# Fitting a nanobody to a GIY-YIG nuclease family protein

How do you cover a greasy surface without stranding the polar groups around it? On this GIY-YIG nuclease family protein from Bacteroidota, strands bearing hydrophobic side chains lie between helices and loops that carry lysine, arginine and asparagine.

Target sequence: MTYKTYILFSPSKNRFYIGSTSDELSQRIRRHNTNHKGFTGNNADWILMYYEQFSTKKEALDRERQIKAWKSKVKILALINKLS

Starting nanobody: EVQLVESGGGVVQPGGSLRLSCAASGFTIRNFAMYWYRQAAGIERELIASIGFGDVATYVDSVKGRFTISRDNSENTMYLQMNSLRAEDTGLYYCAKLNIRADPETDYIYNNDYWGQGTLVTVSS

This is the structural model for those sequences.
């Protein structure tokens, strides 16, 4: 079983979301988009920007907490754009 | 310059299939999150499918199981395979590339997505 820490971005909300899951990512993100409808009542527009995989739940949760603790969109985007 | 050109739209009967193409230039599609919007007349654009990091595909409930997003990195082209089409799928379909930057001074996100001119899909009897 793999655990994932993931980063989503919503163009309409102009916001990131950081989470962790053992679920398949496509299913988890679809749930985010269905259950967190926007102001108009339409589906949300969360897009998968980045993820990391871990063998333990503790590692994934620790990474999620670490990324959230940055409180910095600049640092989040820098992680997403490692290719630069 | 970044350009996205959609093609493959047309008129089909309910239950039919279409394959949309999004030919990209000015960037390598493998390195970026990309997605499809659709827009019916008088309605805001809605996200319907995305392909992101690790080629992870996501879909909204209304198209899950009927539509498949993919990309061919050798042709720098993204696709949307649409099966079991319904009247409510009628609309203008846009492909898009996410384009966000963060201001290092203010931590503000600037979001200036690229998208094409769209390709029309009409599902009618």
């Amino acid at each position: 079983m793999t655990y994932k820490t993931y980063i989503l971005f919503s163009p309409s909300k102009n916001r990131f979301y950081i989470g962790s899951t053992s679920d398949e990512l496509s299913q988890r993100i679809r749930r985010h988009n269905t259950n967190h409808k926007g102001f108009t009542g339409n589906n949300a527009d969360w897009i998968l920007m980045y993820y990391e995989q871990f063998s333990t739940k503790k590692e994934a949760l620790d990474r999620e907490r670490q990324i959230k603790a940055w409180k910095s969109k600049v640092k989040i985007l820098a992680l997403i754009n490692k290719l630069s | 310059e970044v350009q996205l050109v959609e093609s493959g739209g047309g008129v089909v009967q309910p239950g039919g299939s279409l394959r949309l193409s999004c030919a990209a230039s000015g960037f390598t599609i493998r390195n970026f999150a990309m997605y499809w919007y659709r827009q019916a007349a008088g309605i805001e654009r809605e996200l319907i499918a995305s392909i992101g990091f690790g080629d992870v595909a996501t879909y909204v409930d209304s198209v899950k199981g009927r539509f498949t997003i993919s990309r061919d990195n050798s042709e720098n082209t993204m696709y949307l395979q649409m099966n079991s089409l319904r009247a409510e799928d009628t609309g203008l379909y846009y492909c898009a590339k996410l384009n966000i930057r963060a201001d290092p001074e203010t931590d503000y996100i600037y979001n200036n997505d690229y998208w094409g001119q769209g390709t029309l899909v009409t599902v009618s009897s």

All structures and outcomes here come from computation, not experiment. Numbering runs sequentially along each chain, without an antibody scheme. Every substitution is in the nanobody, and each mutant is compared with the reference, the best design so far.

## p.Ala57Gly and p.Leu98Met

In CDR2, the Ala57 backbone hydrogen-bonds to target Ser26; in CDR3, Leu98 rests against target Phe9 and Met49. With both substitutions, the modelled complex appears about as stable as the reference, which stays. Gly57 loses its contact, while Met98 keeps both partners, probably because methionine resembles leucine in size and greasiness.

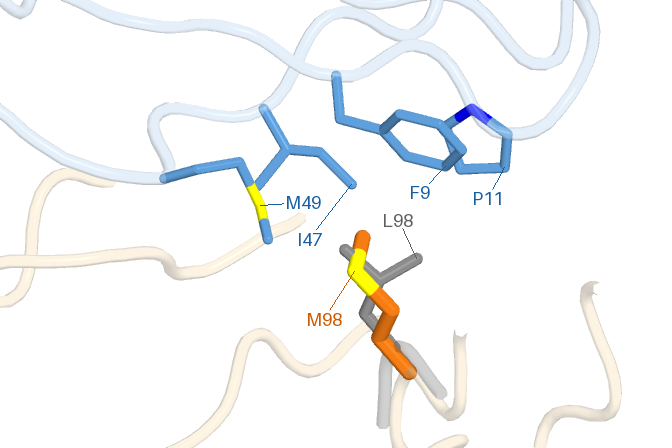
p.Leu98Met, with the old side chain gray, the new one orange, and target Phe9, Pro11, Ile47 and Met49 blue. Here and below, any dashes link polar atoms that lie close in one sampled model; some don't hold up in repeat predictions, and the text doesn't count them.

## p.Pro104Val and p.Ile109Asp

In CDR3, Pro104 grazes target Val74, and Ile109 lies against target Phe9, Asn14, Phe16 and Lys73. Computed binding is far weaker, and the pair is dropped. No reliable pose emerges. Placing a charge against two phenylalanines is a plausible cause, though neither substitution is tested alone.

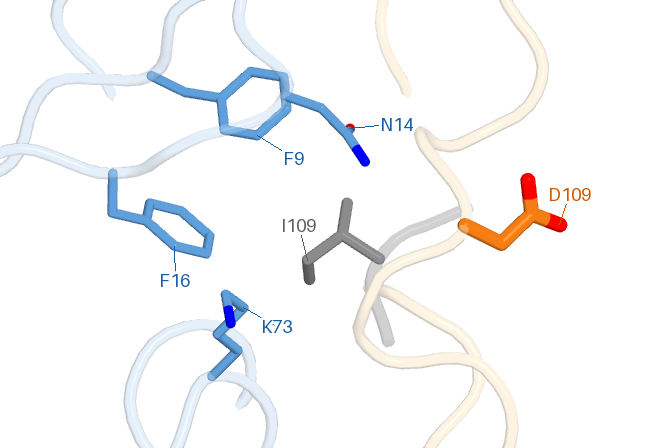
p.Ile109Asp laid onto the reference pose, beside target Phe9, Asn14, Phe16 and Lys73.

## p.Leu98Trp

Tryptophan replaces the leucine touching target Phe9 and Met49. This likely disfavors complex formation strongly, so Leu98 stays. The mutant cannot be placed with confidence. Since methionine fits here, the double ring may simply be too large.

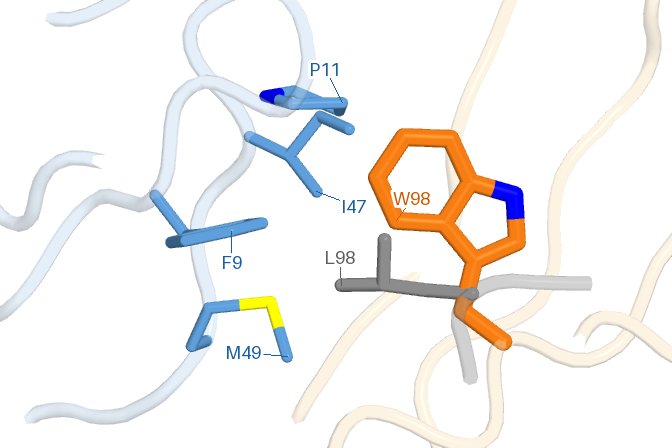
p.Leu98Trp with target Phe9, Pro11, Ile47 and Met49.

## p.Phe53Ile and p.Ile100Phe

CDR2's Phe53 meets target Tyr50 and Tyr51; CDR3's Ile100 meets target Phe9, Phe16 and Leu77. The predicted complex is far less stable, and the reference stands. Ile53 only skims the target, while Phe100 trades target Phe16 for Met49. Lost aromatic packing at 53, crowding at 100, or both could be responsible.

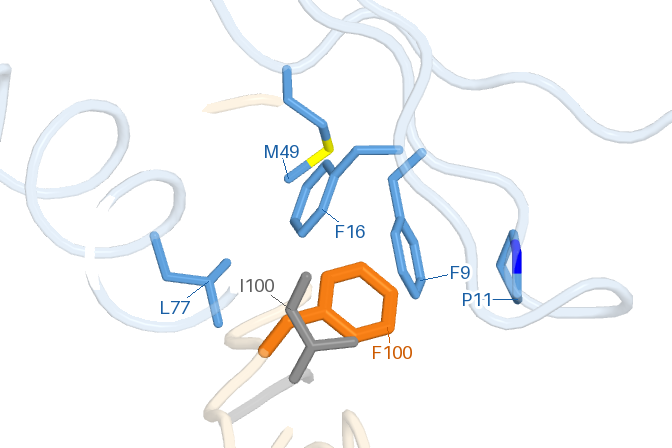
p.Ile100Phe among target Phe9, Phe16, Met49 and Leu77.

## p.Ala102Val

Ala102, in CDR3, touches only target Val74. Computed binding is tighter, and this mutant becomes the reference. Val102 also reaches target Lys73 and Leu77, suggesting that its two extra methyl groups fill space along the helix. Elsewhere, the nanobody's framework Asp61 switches its salt bridge from target Arg30 to Lys37.

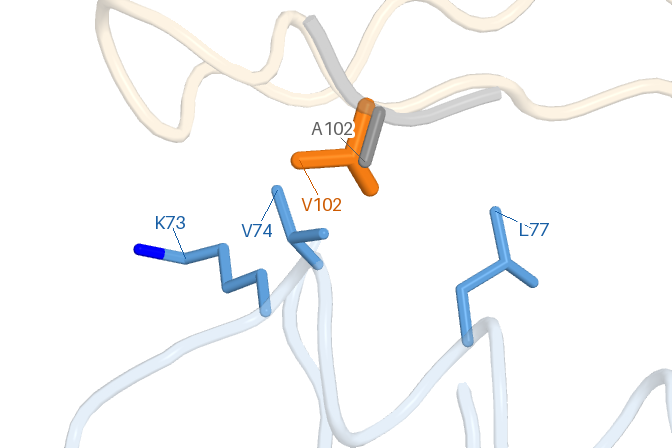
p.Ala102Val beside target Lys73, Val74 and Leu77.

## p.Pro104Leu

Leucine replaces the proline that brushes target Val74. The substitution likely disfavors complex formation and is set aside. Leu104 actually makes fuller contact with that valine, so local packing does not explain the loss. Proline may help hold the loop's shape.

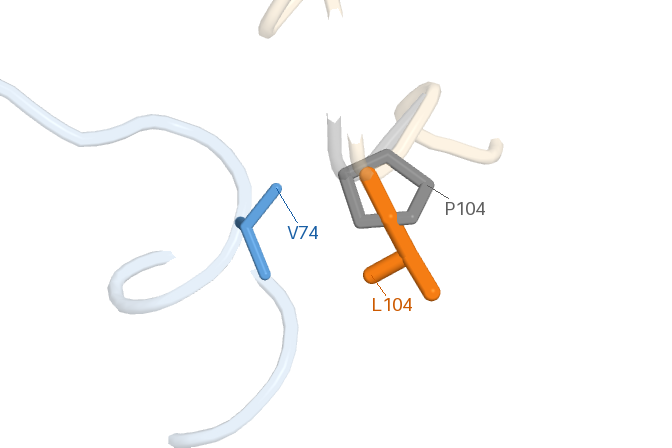
p.Pro104Leu next to target Val74.

## p.Phe32Lys and p.Ile109Pro

Phe32, in CDR1, has no lasting contact; Ile109 supplements its packing with a backbone hydrogen bond to target Asn14. Carrying both substitutions, the modelled complex appears more stable, making this the reference. Lys32 reaches target Ser84. Pro109 loses the hydrogen bond but retains target Phe9, Phe16 and Lys73. Proline may stiffen CDR3, although the gain could come from either substitution.

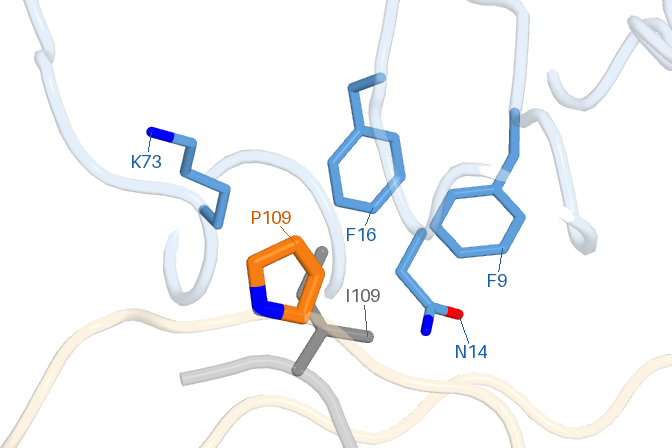
p.Ile109Pro with target Phe9, Asn14, Phe16 and Lys73.

## p.Pro109Ile and p.Asn111Arg

Pro109 sits against target Phe9, Phe16 and Lys73, while its CDR3 neighbor Asn111 hydrogen-bonds to target Pro11 and Asn14. Computed binding is essentially unaltered, so neither substitution is kept. Ile109 regains its bond to target Asn14 as Arg111 loses that partner, perhaps an even trade.

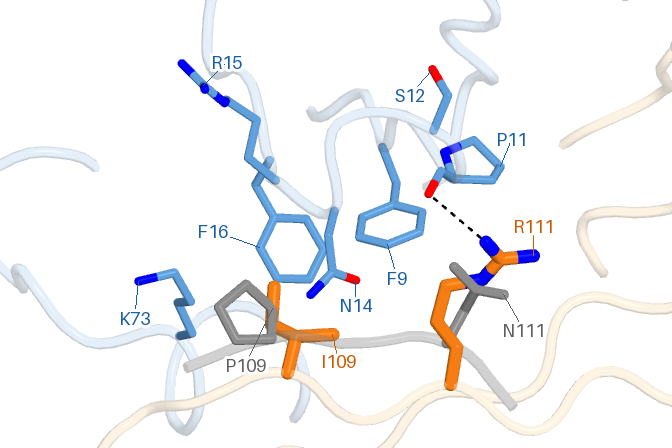
p.Pro109Ile and p.Asn111Arg near target Phe9, Pro11, Asn14, Phe16 and Lys73.

## p.Ile100Tyr and p.Val102Met

Ile100 now contacts target Phe9, Phe16, Met49 and Leu77, and Val102 lies along the adjoining target helix. The pair likely carries a heavy penalty for complex formation and is discarded. Met102 preserves the helix contacts, but Tyr100 retains only target Leu77. That suggests tyrosine fits poorly, without clearing methionine.

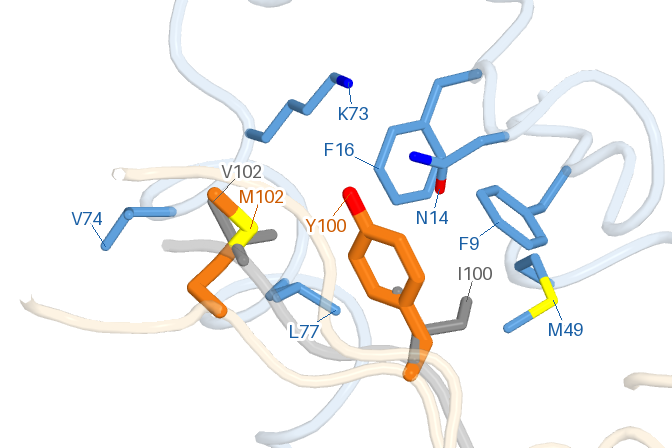
p.Ile100Tyr and p.Val102Met with target Phe9, Phe16, Met49, Lys73, Val74 and Leu77.

## p.Phe53Tyr and p.Ile100Leu

Phe53 now lines the target strand from Leu48 to Tyr51, and Ile100 occupies the hydrophobic patch around target Phe9. The mutant complex is predicted to be about as stable, leaving the reference unchanged. Tyr53 keeps every strand contact, and Leu100 loses only target Met49. Both seem to conserve the chemistry that matters.

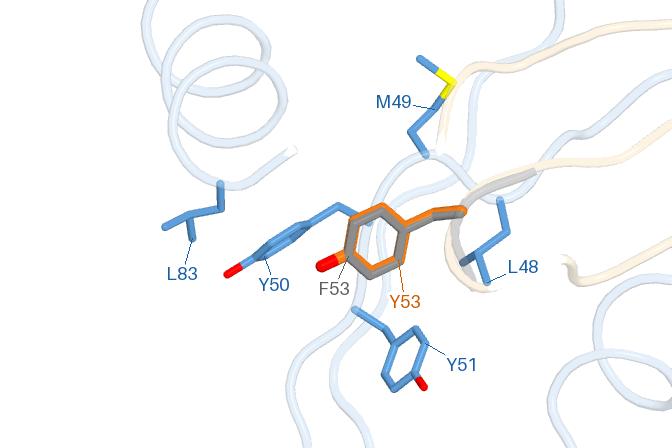
p.Phe53Tyr alongside target Leu48, Met49, Tyr50 and Tyr51.

## p.Ile100Val

This substitution trims one carbon from the side chain touching target Phe9, Phe16, Met49 and Leu77. Computed binding is about the same, and Ile100 remains. Valine reaches all four partners, so that carbon appears dispensable.

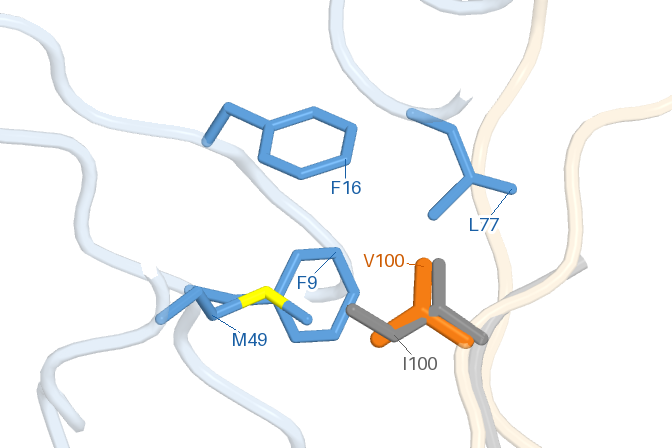
p.Ile100Val among target Phe9, Phe16, Met49 and Leu77.

## p.Tyr108Arg

Tyr108, in CDR3, has no consistent partner on the target. Arginine likely leaves complex formation unaffected and is not adopted. It finds no steady partner either, which may be why the added charge matters little.

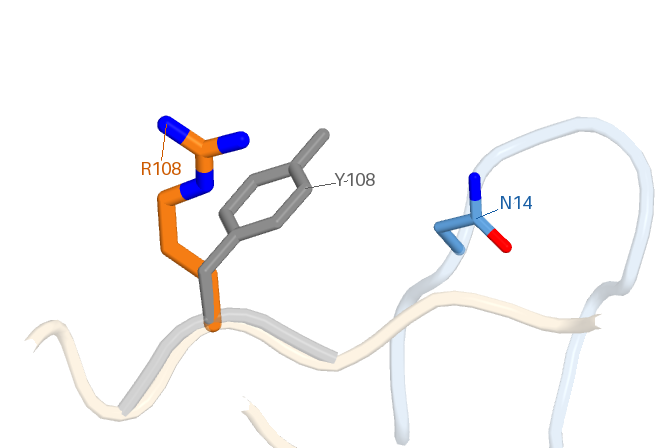
p.Tyr108Arg near target Asn14.

## p.Phe53Asp and p.Asp107Glu

Phe53 covers target Leu48 through Tyr51, while CDR3's Asp107 hydrogen-bonds to the backbone of target Lys73 and Val74. The predicted complex is much less stable, so both original residues stay. No dependable pose is found. Aspartate probably suits the hydrophobic strand poorly, and the longer glutamate might also miss the backbone bonds.

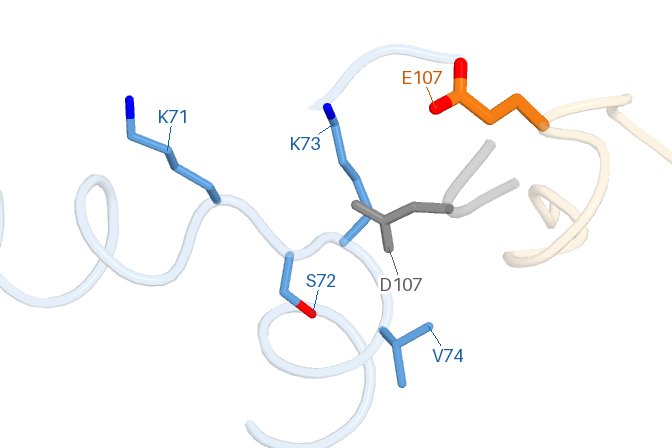
p.Asp107Glu laid onto the reference pose, beside target Lys71, Ser72, Lys73 and Val74.

## p.Thr58Asn and p.Asp113Phe

CDR2's Thr58 touches target Ile29; CDR3's Asp113 makes no regular contact. Computed binding is tighter, and the pair joins the reference. Asn58 adds target Arg30, which also gains a hydrogen bond from the nanobody's Tyr59 backbone. Phe113 settles onto target Pro11, a familiar pairing of aromatic ring and proline. Either site could supply the benefit.

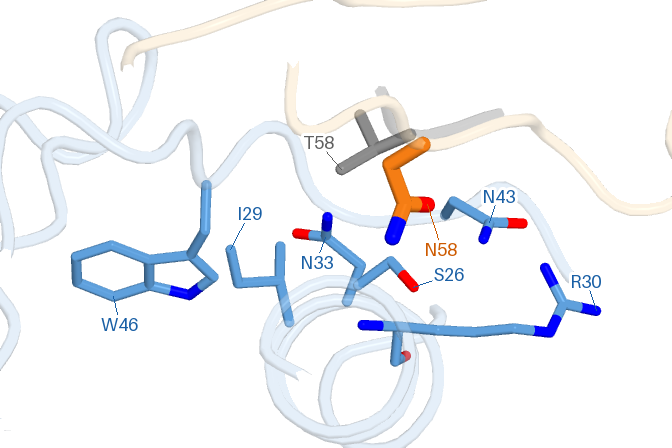
p.Thr58Asn with target Ser26, Ile29, Arg30 and Asn33.

## p.Tyr59Arg and p.Asp107Asn

Tyr59, in CDR2, bonds to target Arg30, and Asp107 now also forms a salt bridge with target Lys73. Together the substitutions likely make little difference to complex formation, and the reference holds. Arg59 loses its contact. Asn107 gives up the salt bridge but bonds to the backbone of target Lys71 and Lys73, suggesting that charge is not essential here.

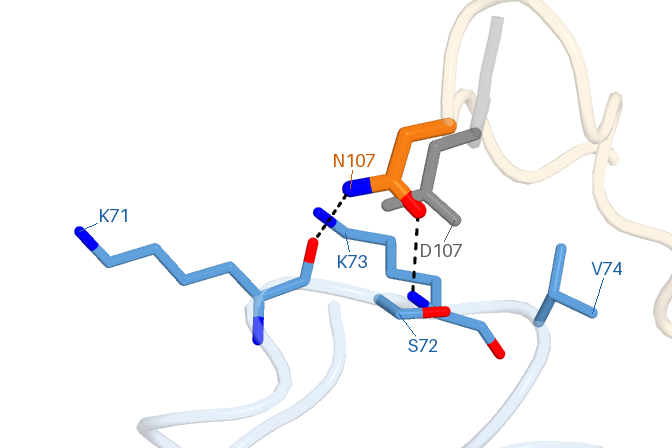
p.Asp107Asn beside target Lys71, Ser72, Lys73 and Val74.

## p.Ala33Thr and p.Gly54Trp

CDR1's Ala33 nestles against target Ile47 and Met49; CDR2's Gly54 has no stable contact. The modelled complex appears far less stable, and the pair is rejected. Trp54 reaches target Leu25, Leu48 and Tyr51, but Thr33 loses target Met49, and nanobody Tyr35 and Leu47 let go of target Asp45. Added bulk at either position may shift the nanobody.

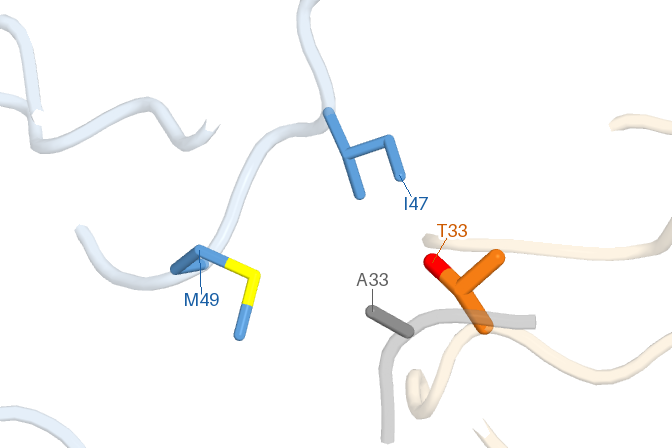
p.Ala33Thr next to target Ile47 and Met49.

## What this target wants from a binder

The best design carries p.Phe32Lys, p.Thr58Asn, p.Ala102Val, p.Ile109Pro and p.Asp113Phe. It is predicted to bind far better than the starting nanobody, with a confidently modelled interface.

Its sequence: EVQLVESGGGVVQPGGSLRLSCAASGFTIRNKAMYWYRQAAGIERELIASIGFGDVANYVDSVKGRFTISRDNSENTMYLQMNSLRAEDTGLYYCAKLNIRVDPETDYPYNNFYWGQGTLVTVSS

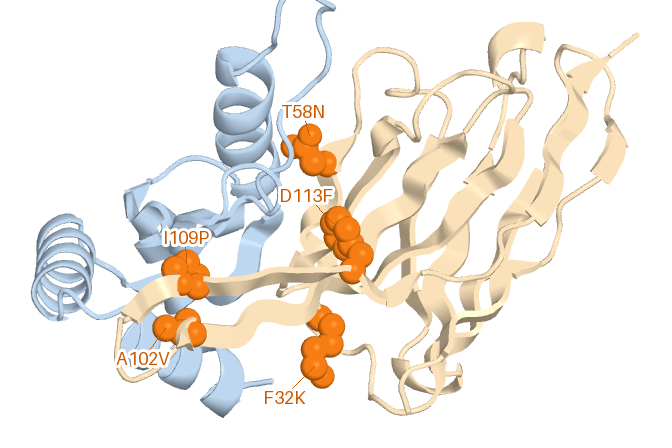
The final complex, with the target pale blue, the nanobody pale orange and side chains that differ from the start as orange spheres.

The predictions favor modest aliphatic side chains at nanobody positions 98, 100 and 102, covering target Phe9, Met49, Val74 and Leu77. Valine at 102 is the only gain traced to a single substitution. At 53 they favor an aromatic ring, phenylalanine or tyrosine, along the target strand from Leu48 to Tyr51.

Around that core, the favored nanobody has proline at 104, proline or isoleucine at 109, and a short hydrogen-bonding side chain at 107, aspartate or asparagine. Its Tyr35 and Asn111 supply further hydrogen bonds, and its Asp61 pairs with target Arg30 and Lys37. Nanobody Lys32, Asn58 and Phe113 are supported only as members of pairs.

The predictions argue against tryptophan at 98 and leucine at 104. Less certainly, because the evidence comes from double mutants, they disfavor aromatics at 100, aspartate at 53 or 109, and enlarging 33 and 54 together. In these models, a larger side chain can gain contacts of its own while the complex as a whole fares worse.